# Antibody replacements at the surface of a Nemorhina BTB domain

Target, from a BTB domain-containing protein of Nemorhina: MHQQFILSRSCELTQASFDALNEMRKQNVLCDVTLLVNNMEIPGHKAVLASYSPYFCAMFTESQQDRIILQGVDPHALKLLIEYLYTSTLEINKENVVDLLTAANLLQLTDVRDACCDYLRTQ

Starting antibody Fv: VH: QVQLQESGPGLVQPSQSLSITCTVSGFSLKRYNLHWVRQSPGKGLEWLGVIDFLANTLYNAAFISRLSISKDNSKSQVFFKMNSLQTNDTAIYFCVRFPSRGDDSDYWGQGTLVTVSA VL: DVLMTQTPLSLPVSLGDQASISCRSSQTGKIVIDEPYVEWYLQKPGQSPKLLIYKNSNRASGVPDRFSGSGSGTDFTLKISRVEAADLGVYYCFQRIPPPYTFGGGTKLEIK

HC and LC mark the antibody's heavy and light chains, each numbered sequentially. All structures and binding effects described here are inferred by computation, and none has been measured.

The site includes a helical stretch of the target carrying P54, Y55, C57, A58, M59, T61 and E62, then a loop through Q65 and a strand from R67 to L70. Target Q71, L106 and Q108 also take part. At the start, CDR-H2 rests on the helical stretch, CDR-L1 pairs its backbone with target I69 and Q71, and side chains from both antibody chains converge on target E62. Each trial is made on the running best and compared with it.

## The Y55 patch and the Q65 loop

Trial 1 is HC L58S, in CDR-H2, where the leucine packs against target Y55 and Q108. The variant ranks worse. Serine only grazes Q108 and no longer reaches Y55, so the likely cost is the loss of nonpolar cover for the aromatic ring. Leucine stays.

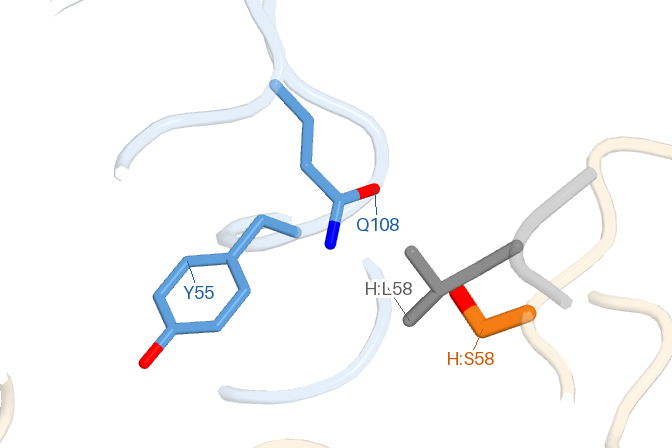
HC L58S is shown with target Y55 and Q108, with the old side chain in gray, the new one in orange and target residues in blue. These views use one predicted model apiece and draw its polar contacts as dashes; the text counts only contacts that most of the models share.

Trial 2, LC I31W, changes a CDR-L1 isoleucine that lies against target Y55, L70 and L106. Computed binding is about level, and the replacement is not kept. Tryptophan meets the same three residues. This hydrophobic patch seems able to hold a larger side chain without rewarding it.

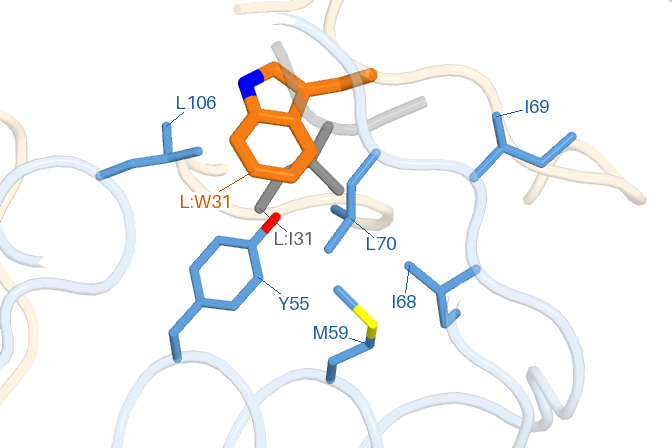
LC I31W is shown with target Y55, M59, I68, I69, L70 and L106.

Trial 3 is LC Y37E, further along CDR-L1. The tyrosine makes only light contact with target S63, Q64 and Q65. The variant is predicted to bind more tightly and becomes the running best. Glutamate hydrogen-bonds to Q65, and HC R101 now packs against target Q64, while LC K30 leaves target G72. A flexible hydrogen-bond acceptor probably suits this polar loop better than a loosely placed ring.

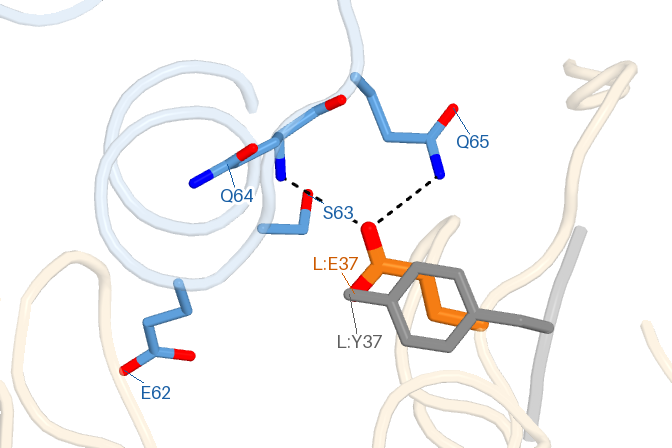
LC Y37E is shown with target E62, S63, Q64 and Q65.

## The light-chain loops

Trial 4 combines LC K30P + LC R96L. K30, in CDR-L1, shares a backbone hydrogen bond with target Q71 and packs against Q71 and L106. R96, in CDR-L3, forms a salt bridge with target E62 and also bonds to its backbone. The pair ranks far worse and is dropped. No reliable bound arrangement emerges, so new contacts cannot be described. Proline restricts the backbone and lacks an amide hydrogen, and leucine cannot pair with a carboxylate. Either or both could be responsible.

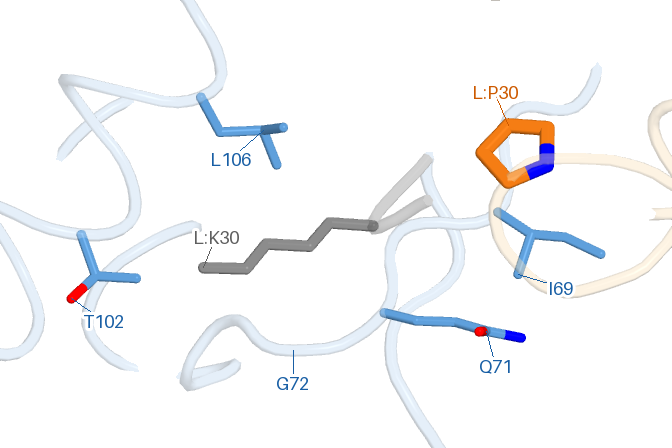
LC K30P, with the variant overlaid on the earlier design's pose, is shown with target I69, Q71, G72, T102 and L106.

Trial 5, LC P98T, replaces a CDR-L3 proline that brushes target Y55 and M59. The ranking hardly moves, and proline stays. Threonine has no consistent contact with the target. Elsewhere, LC D34 gains a salt bridge to target R67 and the HC Y59 backbone bonds to target Q108, while LC E35 and E37 lose their bonds to target Q65. These shifts may roughly cancel.

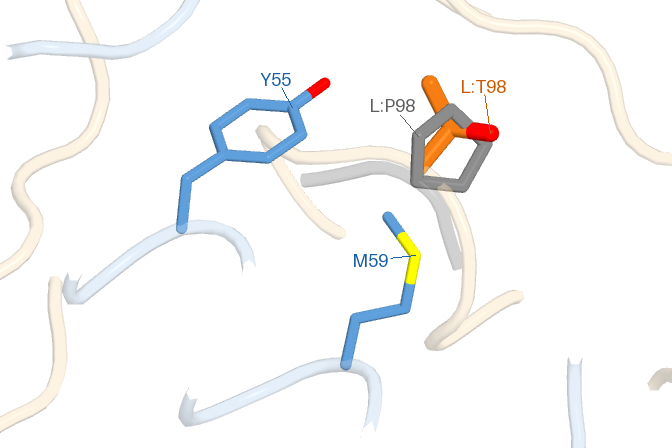
LC P98T is shown with target Y55 and M59.

## The helical face and the adjoining strand

Trial 6 is HC N56V, at a CDR-H2 asparagine that packs against target P54. Computed binding goes down sharply, so asparagine is retained. Valine still packs against P54, and the contacts do not explain the loss. One possibility is that the loop needs a backbone shape that asparagine adopts easily and a beta-branched residue does not.

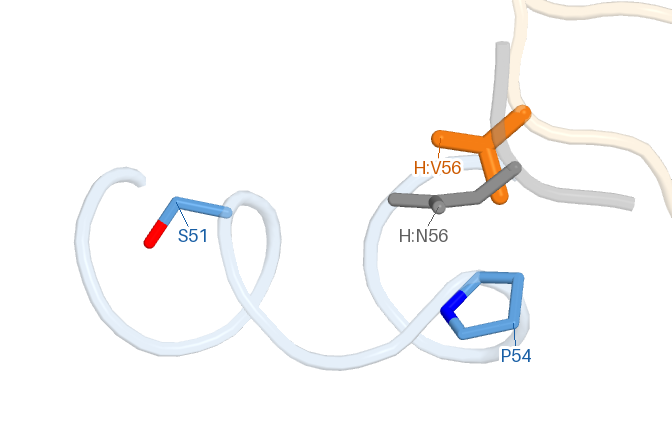
HC N56V is shown with target S51 and P54.

Trial 7 joins HC T57S + HC R101K. T57, in CDR-H2, just reaches target P54. R101, in CDR-H3, makes a backbone hydrogen bond with target T61, packs against T61, S63 and Q64, and sits near the like charge of target K46. The pair is expected to make little difference and is not carried forward. Serine lightly touches P54 and Q108. Lysine loses the packing but keeps the backbone bond and the nearness to K46. The arginine's packing may matter little, although the two effects cannot be separated.

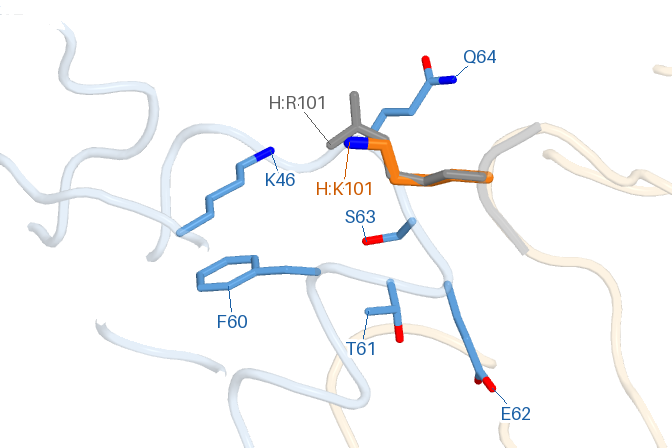
HC R101K is shown with target K46, F60, T61, E62, S63 and Q64.

Trial 8, LC K30I, returns to the lysine that bonds through its backbone to target Q71 and lies against Q71 and L106. The variant ranks about the same, leaving the running best unchanged. Isoleucine only skims Q71 and G72, and the backbone bond is gone. Those contacts therefore seem dispensable. Losing the lysine side chain is unlikely by itself to explain trial 4, though proline could still do harm here.

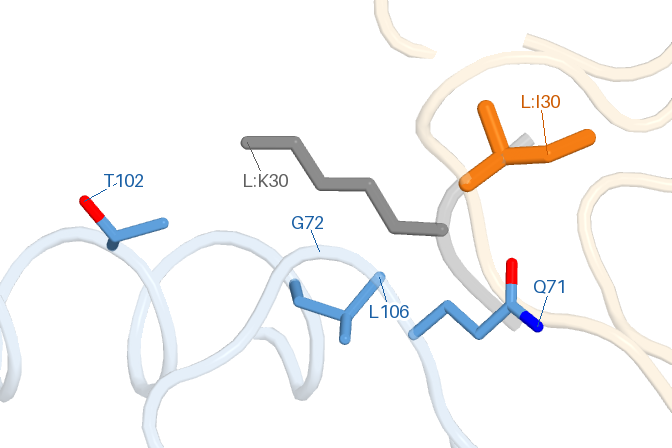
LC K30I is shown with target Q71, G72, T102 and L106.

Trial 9 is HC F53L + LC D34E. The CDR-H2 phenylalanine packs against target C57 and T61, and the CDR-L1 aspartate has only a glancing contact with target I69 in the running best. The pair is superior by the score, and both replacements are carried forward. Leucine keeps T61 but leaves C57, glutamate lightly touches R67 and I69, and LC I31 loses target L70. These contacts offer no clear reason for the gain. Leucine may fit the helix more easily, or the longer acid may feel the charge of R67, but neither can be credited alone.

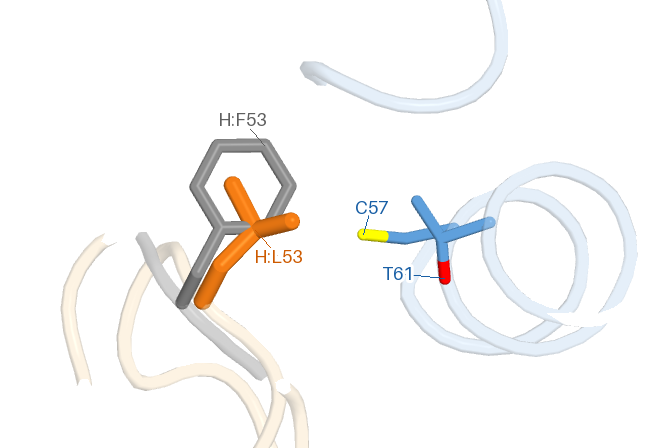
HC F53L is shown with target C57 and T61.

## Around M59 and E62

Trial 10, LC P99I, alters a CDR-L3 proline that packs against target Y55 and M59 and hydrogen-bonds to Y55 through its backbone. Predicted binding is essentially unchanged, and the replacement is set aside. Isoleucine keeps only the Y55 packing. HC N33 and H35 gain packing against target E62, and LC E37 bonds to the backbone of target Q64, which may offset the losses.

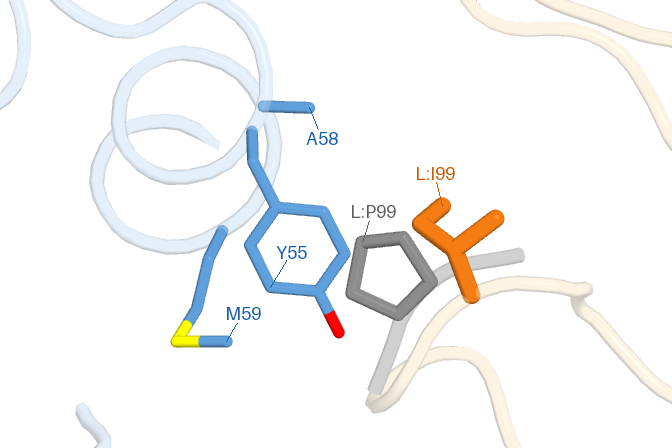
LC P99I is shown with target Y55, A58 and M59.

Trial 11 is LC I33P, where the CDR-L1 isoleucine rests on target Q65 and I68. The variant is neither superior nor inferior by the score, so isoleucine remains. Proline keeps Q65 and loses I68, while neighboring LC E34 gains a backbone hydrogen bond with target R67. The loop apparently accommodates proline here, trading some packing for backbone pairing.

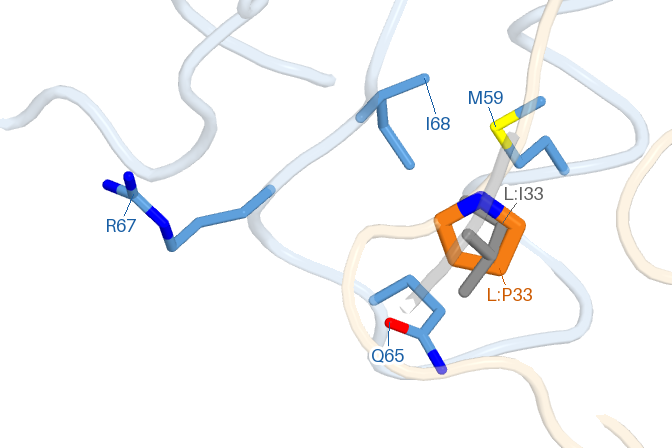
LC I33P is shown with target M59, Q65, R67 and I68.

Trial 12, LC R96N, replaces the arginine that forms a salt bridge with target E62. This is expected to hurt binding and is not kept. Asparagine bonds to the E62 backbone but offers no positive charge to its carboxylate. The bond from LC E37 to target Q65 also disappears. The lost salt bridge is the likeliest cause, which fits trial 4, where leucine removes the same charge.

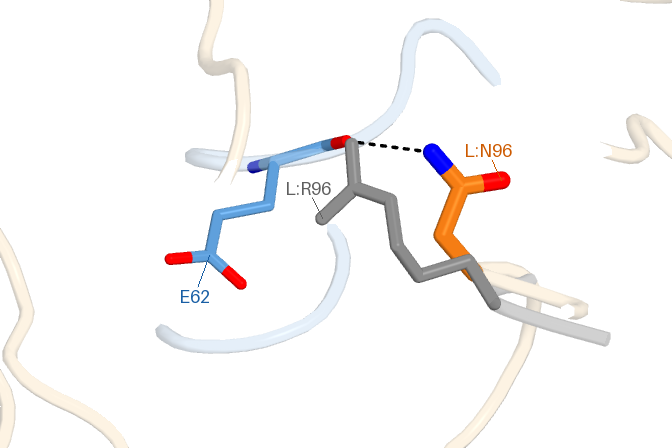
LC R96N is shown with target E62.

Trial 13 is LC Y101F, at a CDR-L3 tyrosine that hydrogen-bonds to target E62. The variant is predicted to bind more weakly, so tyrosine stays. Phenylalanine makes only faint contact with A58 and E62, and HC L58 loses its packing on target Y55. Since the replacement removes just the hydroxyl, the result suggests that E62 benefits from a neutral hydrogen-bond donor as well as a charged partner.

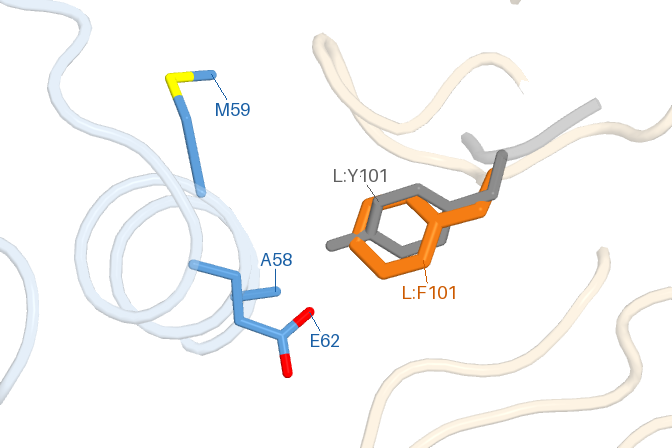
LC Y101F is shown with target A58, M59 and E62.

## Near C57 and Q71

Trial 14 pairs HC L54T + LC G29E. The CDR-H2 leucine lightly touches target A50, S51 and C57, and the CDR-L1 glycine is just within reach of target Q71. Computed binding goes down, and neither replacement is kept. Threonine has no lasting target contact, and glutamate remains marginal at Q71. Lost nonpolar contact or lost glycine flexibility could be the cause, but the trial does not distinguish them.

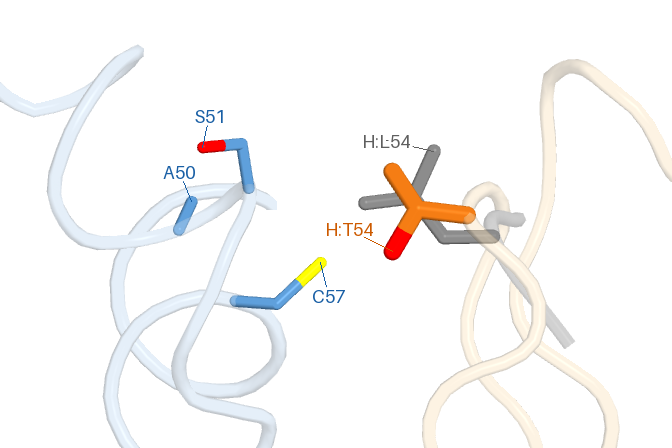
HC L54T is shown with target A50, S51 and C57.

Trial 15 is HC D52T, at a CDR-H2 aspartate that packs against target C57. The variant ranks better and becomes the running best. Threonine packs against both C57 and A58, and HC N33 gains packing on target E62, while LC I97 leaves target Q65. A neutral side chain with a methyl group probably suits this nonpolar spot better than a carboxylate that has no charged partner on the target.

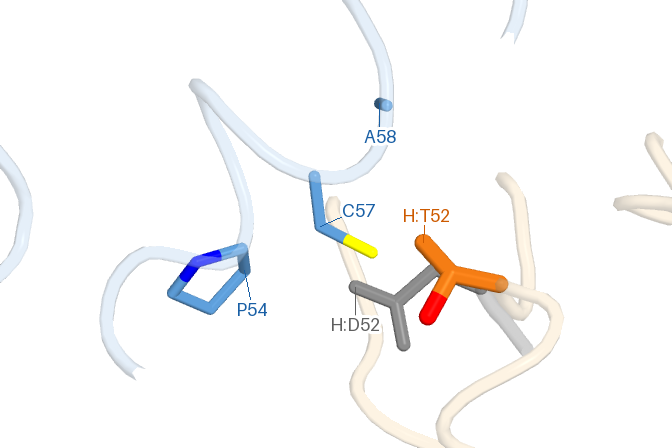
HC D52T is shown with target P54, C57 and A58.

## What the target wants

The best design overall carries HC D52T + HC F53L + LC D34E + LC Y37E. It ranks far better than the start, and its interface is predicted with confidence.

Its sequences: VH: QVQLQESGPGLVQPSQSLSITCTVSGFSLKRYNLHWVRQSPGKGLEWLGVITLLANTLYNAAFISRLSISKDNSKSQVFFKMNSLQTNDTAIYFCVRFPSRGDDSDYWGQGTLVTVSA VL: DVLMTQTPLSLPVSLGDQASISCRSSQTGKIVIEEPEVEWYLQKPGQSPKLLIYKNSNRASGVPDRFSGSGSGTDFTLKISRVEAADLGVYYCFQRIPPPYTFGGGTKLEIK

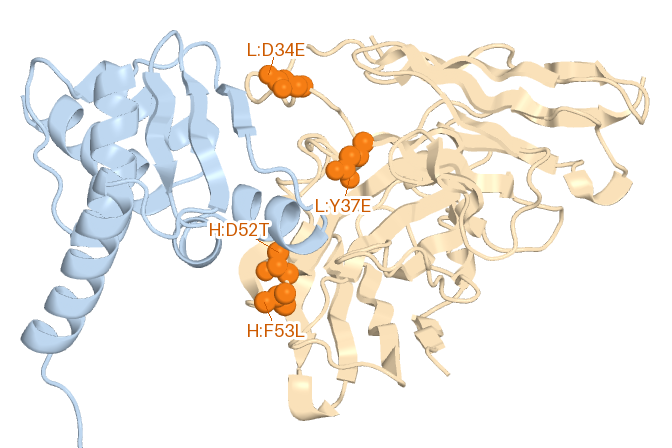
The whole final complex is shown with the target in pale blue, the binder in pale orange and the side chains that differ from the start as orange spheres.

The predictions favor charged and polar partners around target E62: a salt bridge from LC R96 and hydrogen bonds from HC N33 and H35, although those two are never varied. Tyrosine is also preferred to phenylalanine at LC 101, even though its bond to E62 is not evident in the final model. Beside target Q65, glutamate is favored over tyrosine at LC 37.

Along the helical face, the predictions favor largely nonpolar contact, with threonine at HC 52 against target C57 and A58 and leucine at HC 58 against target Y55. HC N56 is worth keeping beside target P54, for reasons the contacts do not reveal. HC L53 and LC E34 are supported only as a pair. CDR-L1 retains its backbone pairing with target I69 and hydrophobic cover over Y55 and L106, while LC 30, 31, 33, 98 and 99 each tolerate a replacement without a computed gain.

The changes to avoid, on these predictions, are removing the charge or hydroxyl offered to target E62, shrinking HC L58 to a small polar residue, placing valine at HC 56 and restoring the acid at HC 52.